Scientist: The target is a DUF4183 domain-containing protein from Eubacteriales: MVREGDNKMALKLFKLAATAPAITDTNYYYTATAAITVASGASFQLSRTKWSTGSGGTPASFPAKSNGYYNLVVNGVLQQSVFYSVNTASNIHLLNPGTSSYTIPRSAPITLGLAKIDQNSVVIP

The starting design is an 85-residue minibinder: SKKEEVADLFEEMESHYNVLKTLRERGGSTVVMKKFAKKILDIREEIERLLDELGDKAKDLRERFKKSKHIEEVAKEVMKLPENN

The two are predicted to dock like this:
């Protein structure tokens, strides 16, 4: 048997909070004016000053991925992580671990995506 | 800042090391492996130079440099391999 006083005290100021994942995406765009050739075992610097943000302008830095991941898309093709590196204060490098050179055509779109996963508290009514 | 430059060089070194490890596991071209190993060694020299310029302000980065010595050791071992293309 539940007394009303006990039930009222137990339910009076109840709030339920839970942690839910939140995903944020940030994209950076590279402008190439000439074809890019990367020799076997070499790297090629994609200078920070040639990147732009979604709102325009040059990124001040590339954020660390922390609890997220990068995706680099070159001419519509997603790149395996061993084919590039992201230096958060400066530049992105294309890396060629293969035995043949490769070429990115002039005007090919290059996009770096950063997906971050954060845990946020939510109030469940 | 110079601390940010050092942090970026660590990230670049680690990326090259990941490629080097992958090539070693697959039995990749030693010519290509040596190129990545050389780059790792060059990066570590630059980190060391910047850490010397920073002096006492870089205690945490010096510790990171010390803890990553195994990367330098692997790169040096790779540089000694006979080349197979």
């Amino acid at each position: 048997m539940v007394r009303e006083g006990d039930n009222k005290m137990a339910l009076k100021l109840f709030k339920l909070a839970a942690t839910a994942p939140a995903i944020t995406d940030t994209n950076y765009y590279y402008t190439a004016t000439a074809a890019i050739t990367v020799a076997s075992g070499a790297s090629f610097q994609l200078s920070r000053t040639k990147w732009s943000t979604g709102s325009g302008g040059t990124p001040a830095s590339f954020p660390a991925k922390s609890n997220g991941y990068y995706n680099l898309v070159v001419n519509g093709v997603l790149q395996q992580s061993v084919f590039y590196s992201v230096n958060t204060a400066s530049n992105i490098h294309l890396l060629n671990p293969g035995t043949s050179s490769y070429t990115i055509p002039r005007s090919a779109p290059i996009t770096l995506g950063l997906a971050k996963i954060d845990q946020n508290s939510v109030v469940i009514p | 800042s110079k601390k940010e430059e050092v942090a970026d060089l660590f990230e670049e070194m680690e990326s090259h090391y990941n490629v080097l490890k992958t090539l070693r596991e697959r039995g990749g071209s030693t010519v290509v492996m040596k190129k990545f190993a050389k780059k790792i060694l060059d990066i570590r020299e630059e980190i060391e130079r910047l850490l010397d310029e920073l002096g006492d302000k870089a205690k945490d980065l010096r510790e990171r440099f010390k803890k990553s010595k195994h990367i330098e050791e692997v790169a040096k071992e790779v540089m000694k391999l006979p080349e197979n293309n």

Where do they meet?

Colleague: On the target's strands and loops around N87, P97 and G41. The binder presents D8, E11, V19 and L23 from helix 1, and V32, K35 and F36 from helix 2. All structures and binding outcomes here are computed, not measured. Each mutant is compared with the parent sequence, the best design so far.

Scientist: Do V to Q at position 19 and K to R at 35 cost any binding?

Colleague: Yes, predicted binding falls. Binder V19 rests against target V82 and P97, while K35 hydrogen-bonds to the target's S40 backbone. The mutant has no reliable pose; polar glutamine may suit that nonpolar patch poorly.

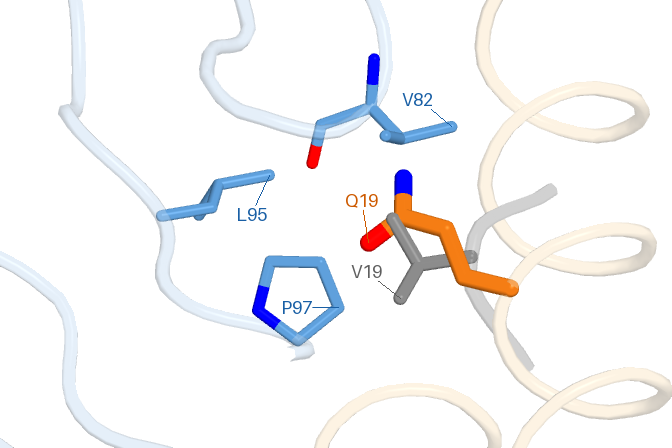
V to Q at position 19 near target V82, L95 and P97, with the old side chain gray, the new orange and the target's residues blue. These views use one predicted model apiece and draw its polar contacts as dashes; the text counts only contacts that most of the models share.

Scientist: Do E to R at position 12, S to R at 29 and V to T at 32 make a better binder?

Colleague: No, a worse one in the prediction, with no dependable placement. Of the original residues, only V32 makes substantial contact, with target P97 and T99. Threonine's hydroxyl could be unwelcome there, though the arginines may also matter.

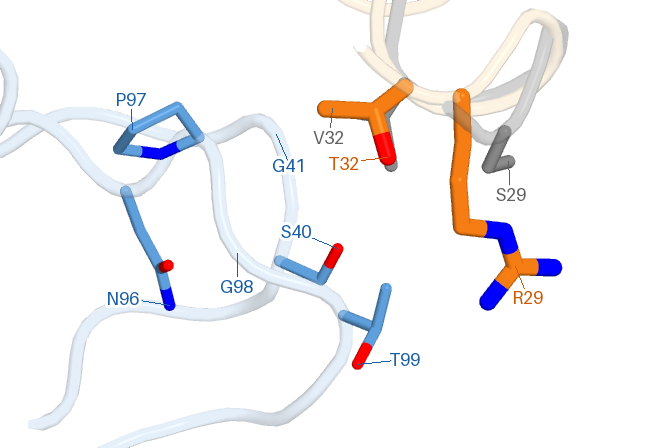
V to T at position 32 and S to R at 29, near target P97 and T99.

Scientist: After L to V at position 23 and K to E at 35, does it bind more or less avidly?

Colleague: Less avidly, the model suggests, and its position is uncertain. Valine may fall short of target P97, which binder L23 reaches, and glutamate cannot donate a hydrogen bond as lysine does.

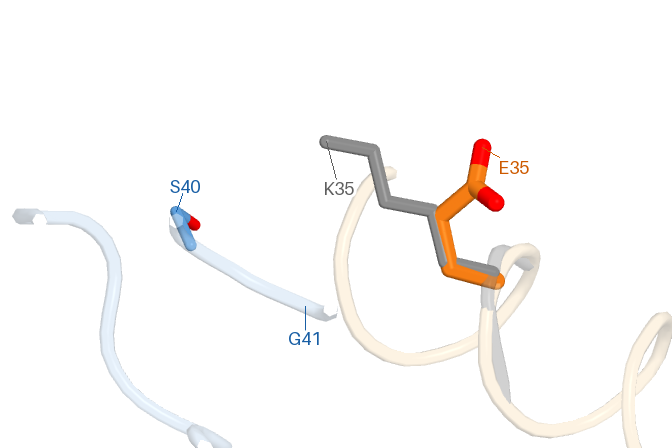
K to E at position 35, overlaid on the parent's pose beside target S40 and G41.

Scientist: D to N at position 8, E to S at 12 and F to R at 36: good idea or bad?

Colleague: Bad; predicted binding drops. Binder D8 lies against target N87, and F36 covers target G41, L95, N96 and P97. No convincing complex emerges, perhaps because a charge replaces that ring.

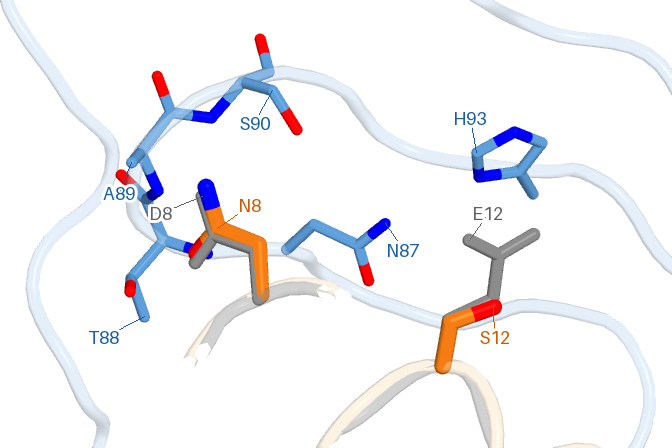
D to N at position 8 and E to S at 12, overlaid on the parent's pose near target N87 and H93.

Scientist: Would H to K at position 16, V to K at 31 and L to M at 41 bind better or worse?

Colleague: About the same, as modelled, so the parent sequence stays. Binder H16 grazes target S43 and L95, and lysine grazes only the latter. The other two positions make no lasting contact either way.

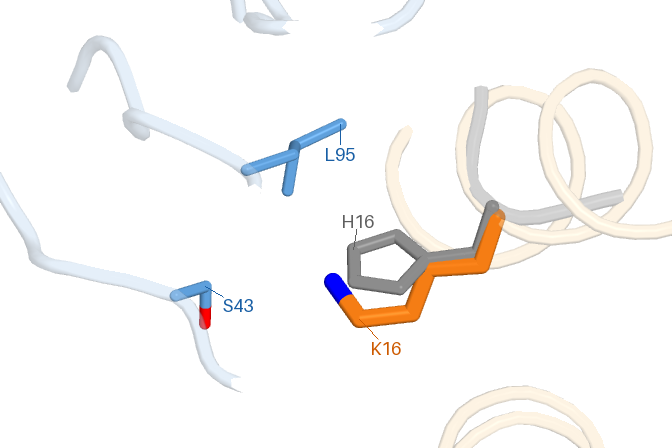
H to K at position 16, near target S43 and L95.

Scientist: Do E to L at position 12 and K to N at 39 cost us anything?

Colleague: No, predicted binding improves, and both edits carry forward. Binder L12 settles against target H93, which glutamate only brushed. N39 hydrogen-bonds to the target's G41 backbone, where lysine had no stable contact, and binder D8 gains a bond to target N87. Either edit could be responsible.

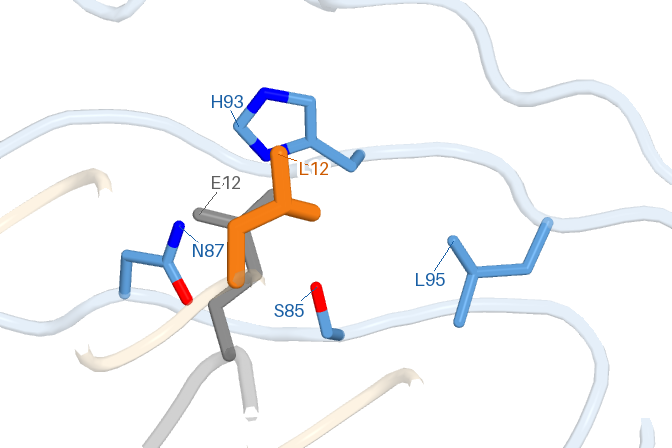
E to L at position 12, near target N87 and H93.

Scientist: Do E to G at position 11 and S to A at 15 improve the binder?

Colleague: Yes, by prediction, and this becomes the parent sequence. Glycine gives up a hydrogen bond to the target's T88 backbone, but binder A7's backbone now bonds to target N87, and binder D8 switches its bond from N87 to target Q45. Removing a side chain may let the helix settle differently. Position 15 still just skims target S85 and L95.

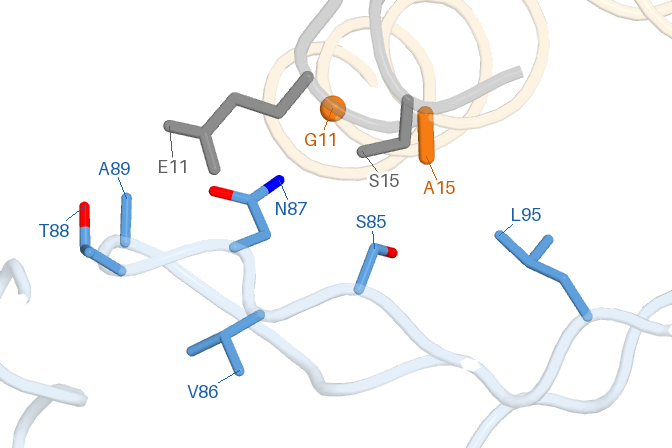
E to G at position 11 and S to A at 15, near target S85, N87, T88 and L95.

Scientist: After A to E at position 7, T to I at 22 and E to L at 83, is binding more or less avid?

Colleague: More avid, as computed, so all three are kept. The contacts don't explain it: position 7 retains its backbone bond to target N87, 22 touches target V82 more lightly, and 83 remains outside the interface.

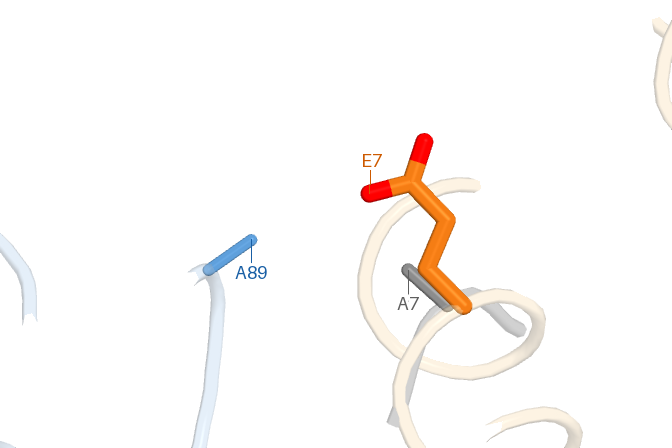
A to E at position 7, beside target A89.

Scientist: V to Q at position 19 with F to W at 36: good or bad for binding?

Colleague: Bad; expected binding drops sharply, with no trustworthy pose. Binder V19 and F36 both press on target P97. Glutamine adds polarity and tryptophan adds bulk, and either might spoil that fit.

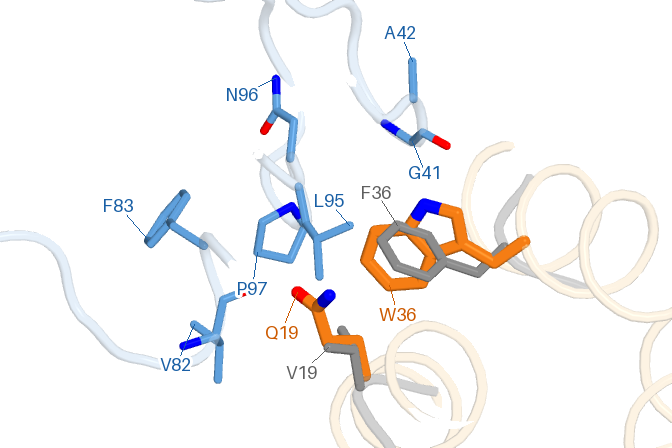
V to Q at position 19 and F to W at 36, near target G41, V82 and P97.

Scientist: Would E to D at position 7, D to N at 8 and K to E at 35 bind better or worse than the parent sequence?

Colleague: Far worse, the prediction says. Position 7 loses its backbone bond to target N87, and 35 its bond to target S40. Binder D8 by now hydrogen-bonds to target Q45, S90, N91 and H93; asparagine keeps all but H93. These losses plausibly add up.

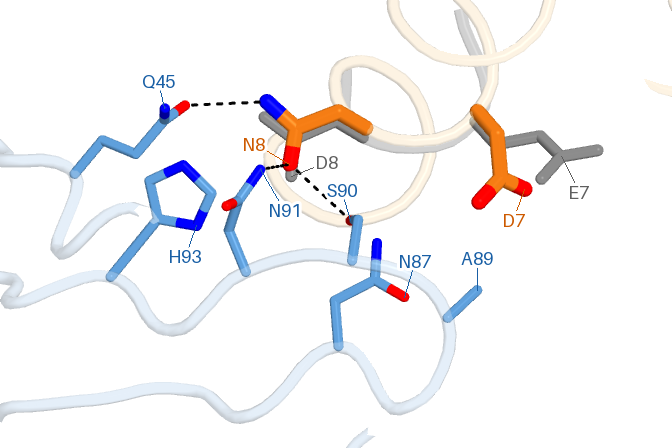
D to N at position 8 and E to D at 7, near target Q45, N87, S90, N91 and H93.

Scientist: Is there a cost to L to A at position 23, K to S at 35 and F to K at 36?

Colleague: Yes, a large predicted loss, with no settled pose. Binder L23 and F36 contact target P97, while K35 and F36 contact target G41. The edits probably strip nonpolar cover from both spots.

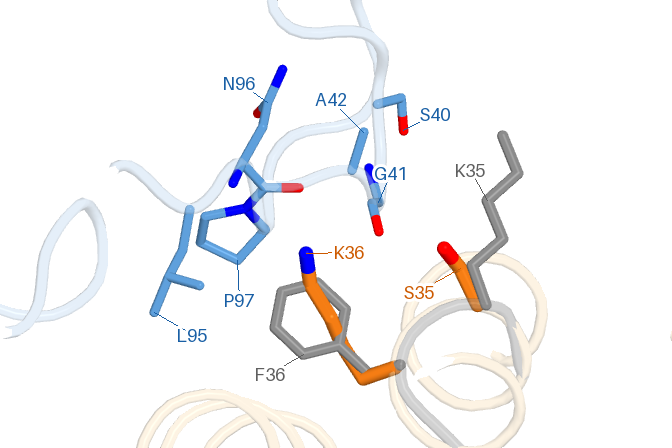
F to K at position 36 and K to S at 35, overlaid on the parent's pose near target S40, G41 and P97.

Scientist: Do A to N at position 15, H to R at 16 and F to E at 36 make it a better binder?

Colleague: No, a much worse one as modelled, and it cannot be placed reliably. Binder A15 and H16 only graze the target, so I suspect the charge replacing F36 against target P97, although larger residues at 15 and 16 could crowd the interface.

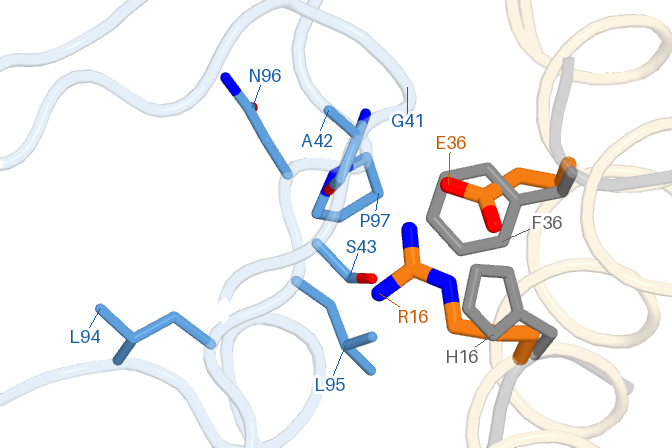
F to E at position 36 and H to R at 16, overlaid on the parent's pose near target S43, L95 and P97.

Scientist: After L to A at position 12 and A to S at 15, does it bind more or less avidly?

Colleague: Far less avidly, by prediction, and without a clear pose. Alanine probably cannot reach target H93 as leucine does. Serine at 15 coexisted with binder L12 earlier, which points toward position 12 without isolating it.

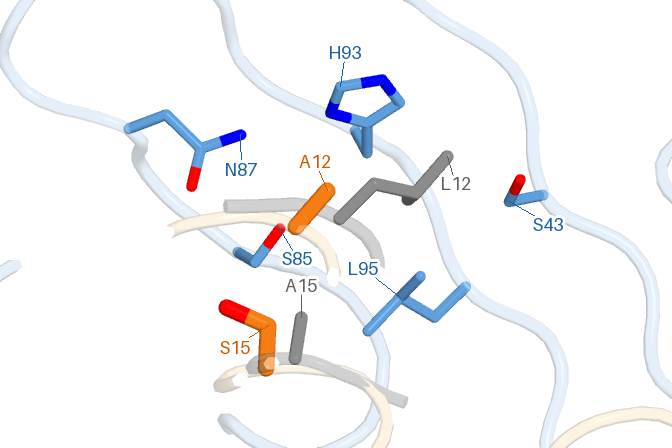
L to A at position 12 and A to S at 15, near target S85, H93 and L95.

Scientist: S to D at position 29, D to K at 42 and L to H at 61: good idea or bad?

Colleague: Good; predicted affinity rises, and all three join the parent sequence. In the binder's loop, D29 sits against target T99, which serine hardly reached. Binder E7 also gains another hydrogen bond to target N87 and contact with A89. Positions 42 and 61 make no consistent target contact, so any contribution is probably indirect.

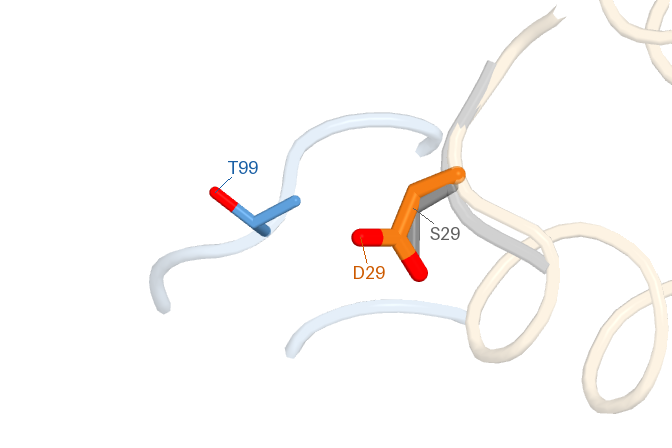
S to D at position 29, beside target T99.

Scientist: Would G to Y at position 11, L to W at 23 and F to R at 36 bind better or worse?

Colleague: Much worse, as computed, with no credible pose. Binder G11 lies near target N87, and L23 and F36 meet target P97. The two new rings may not fit, and arginine puts charge on a nonpolar surface.

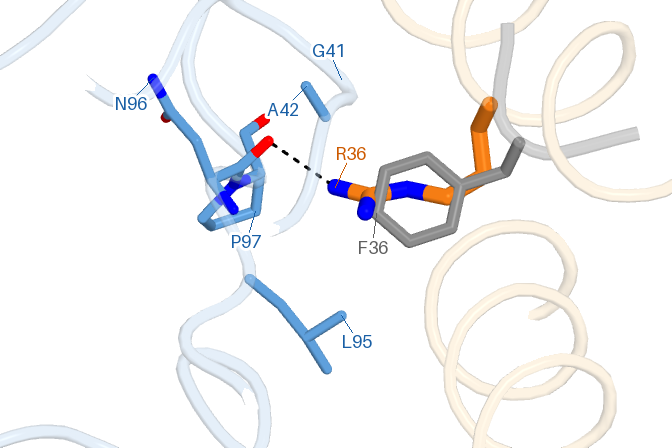
F to R at position 36, near target G41, N96 and P97.

Scientist: Do A to G at position 15, V to I at 19 and D to E at 29 cost any binding?

Colleague: Yes, a great deal in the prediction, and the contacts hardly explain it. All three positions keep their partners, and binder I19, H16 and F36 gain packing against target L95, while binder D8 stops packing against target N91. Glycine might destabilize helix 1.

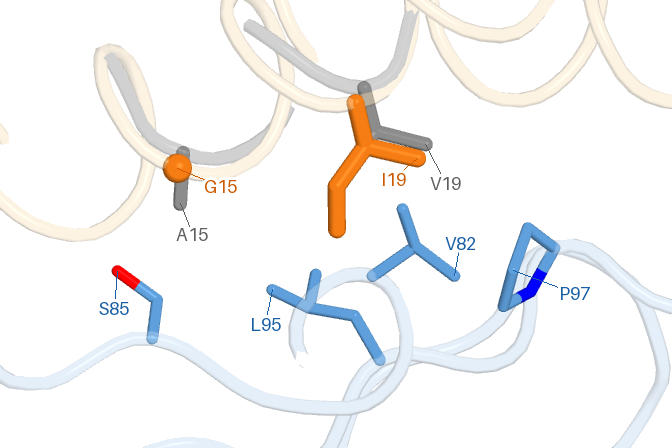
V to I at position 19 and A to G at 15, near target V82, S85, L95 and P97.

Scientist: Do V to T at position 19, F to L at 36 and N to E at 39 give a better binder?

Colleague: No, a far worse one is predicted, and the binder moves. These positions leave target V82, P97 and G41: T19 meets target V73, T111 and the G76 backbone, while L36 and, faintly, E39 meet target Y29. Binder L23 and K35 lose their contacts too, and the new ones apparently don't compensate.

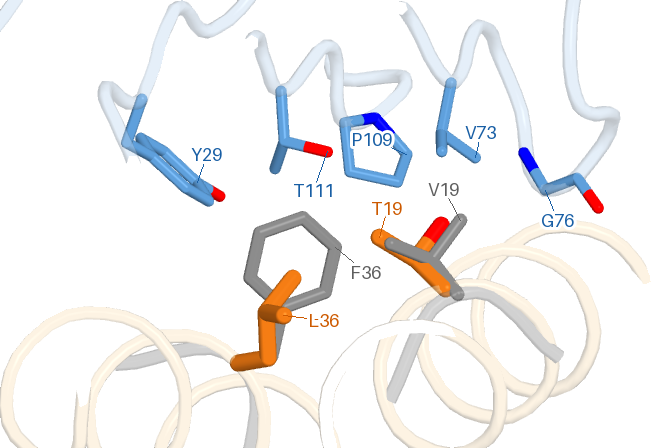
V to T at position 19 and F to L at 36, with the parent overlaid on the mutant's pose near target Y29, V73 and T111.

Scientist: After E to R at position 7, V to P at 32 and K to E at 35, is binding more or less avid?

Colleague: Much less avid, the model indicates, with placement unresolved. Binder E7 and K35 hydrogen-bond to target N87 and S40 respectively, and both charges are reversed. Proline may also distort helix 2 where valine meets target P97 and T99.

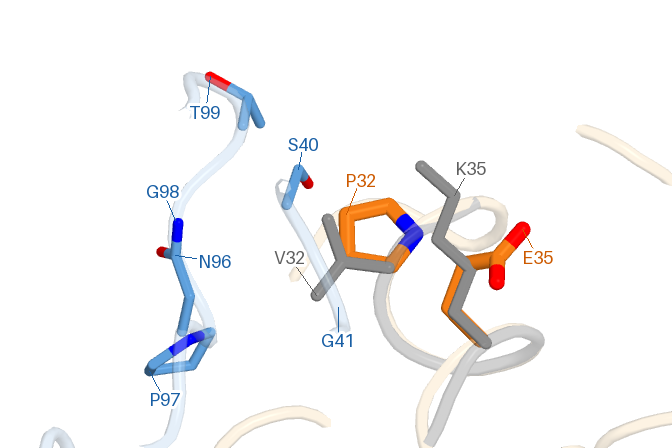
V to P at position 32 and K to E at 35, overlaid on the parent's pose near target S40, P97 and T99.

Scientist: Which design is best overall?

Colleague: The one that adds D29, K42 and H61 to the retained E7, G11, L12, A15, I22, N39 and L83. It has a confidently modelled interface and is predicted to bind far better than the start: SKKEEVEDLFGLMEAHYNVLKILRERGGDTVVMKKFAKNILKIREEIERLLDELGDKAKDHRERFKKSKHIEEVAKEVMKLPLNN

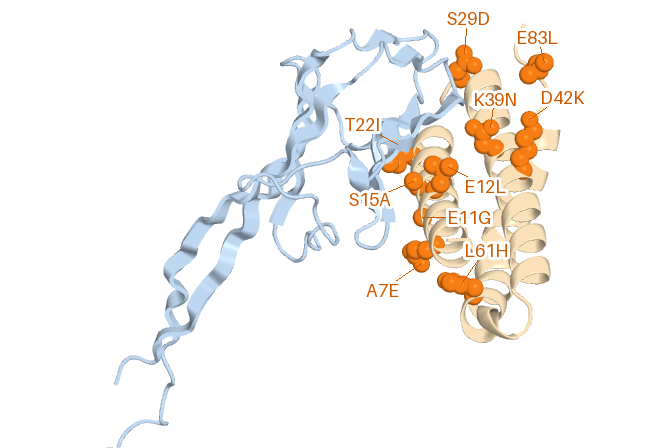
The final complex, target pale blue and binder pale orange, with side chains that differ from the start as orange spheres.

Scientist: So what does this target want from a binder?

Colleague: The edits come in groups, so individual preferences are inferences. The predictions favor nonpolar binder residues around target P97, namely V19, L23, V32 and F36, with L12 against target H93 and I22 against target V82.

They also favor hydrogen bonds on either side: binder E7 to target N87, binder D8 to target Q45, S90, N91 and H93, and binder K35 and N39 to the target's S40 and G41 backbones. Small G11 and A15 suit the binder's first helix, and its D29 meets target T99.

They argue against polar residues at binder position 19, shrinking 12 or 23, and replacing K35 or F36. Even conservative edits deserve caution, since a mutant can keep nearly every contact and still lose much of its predicted binding.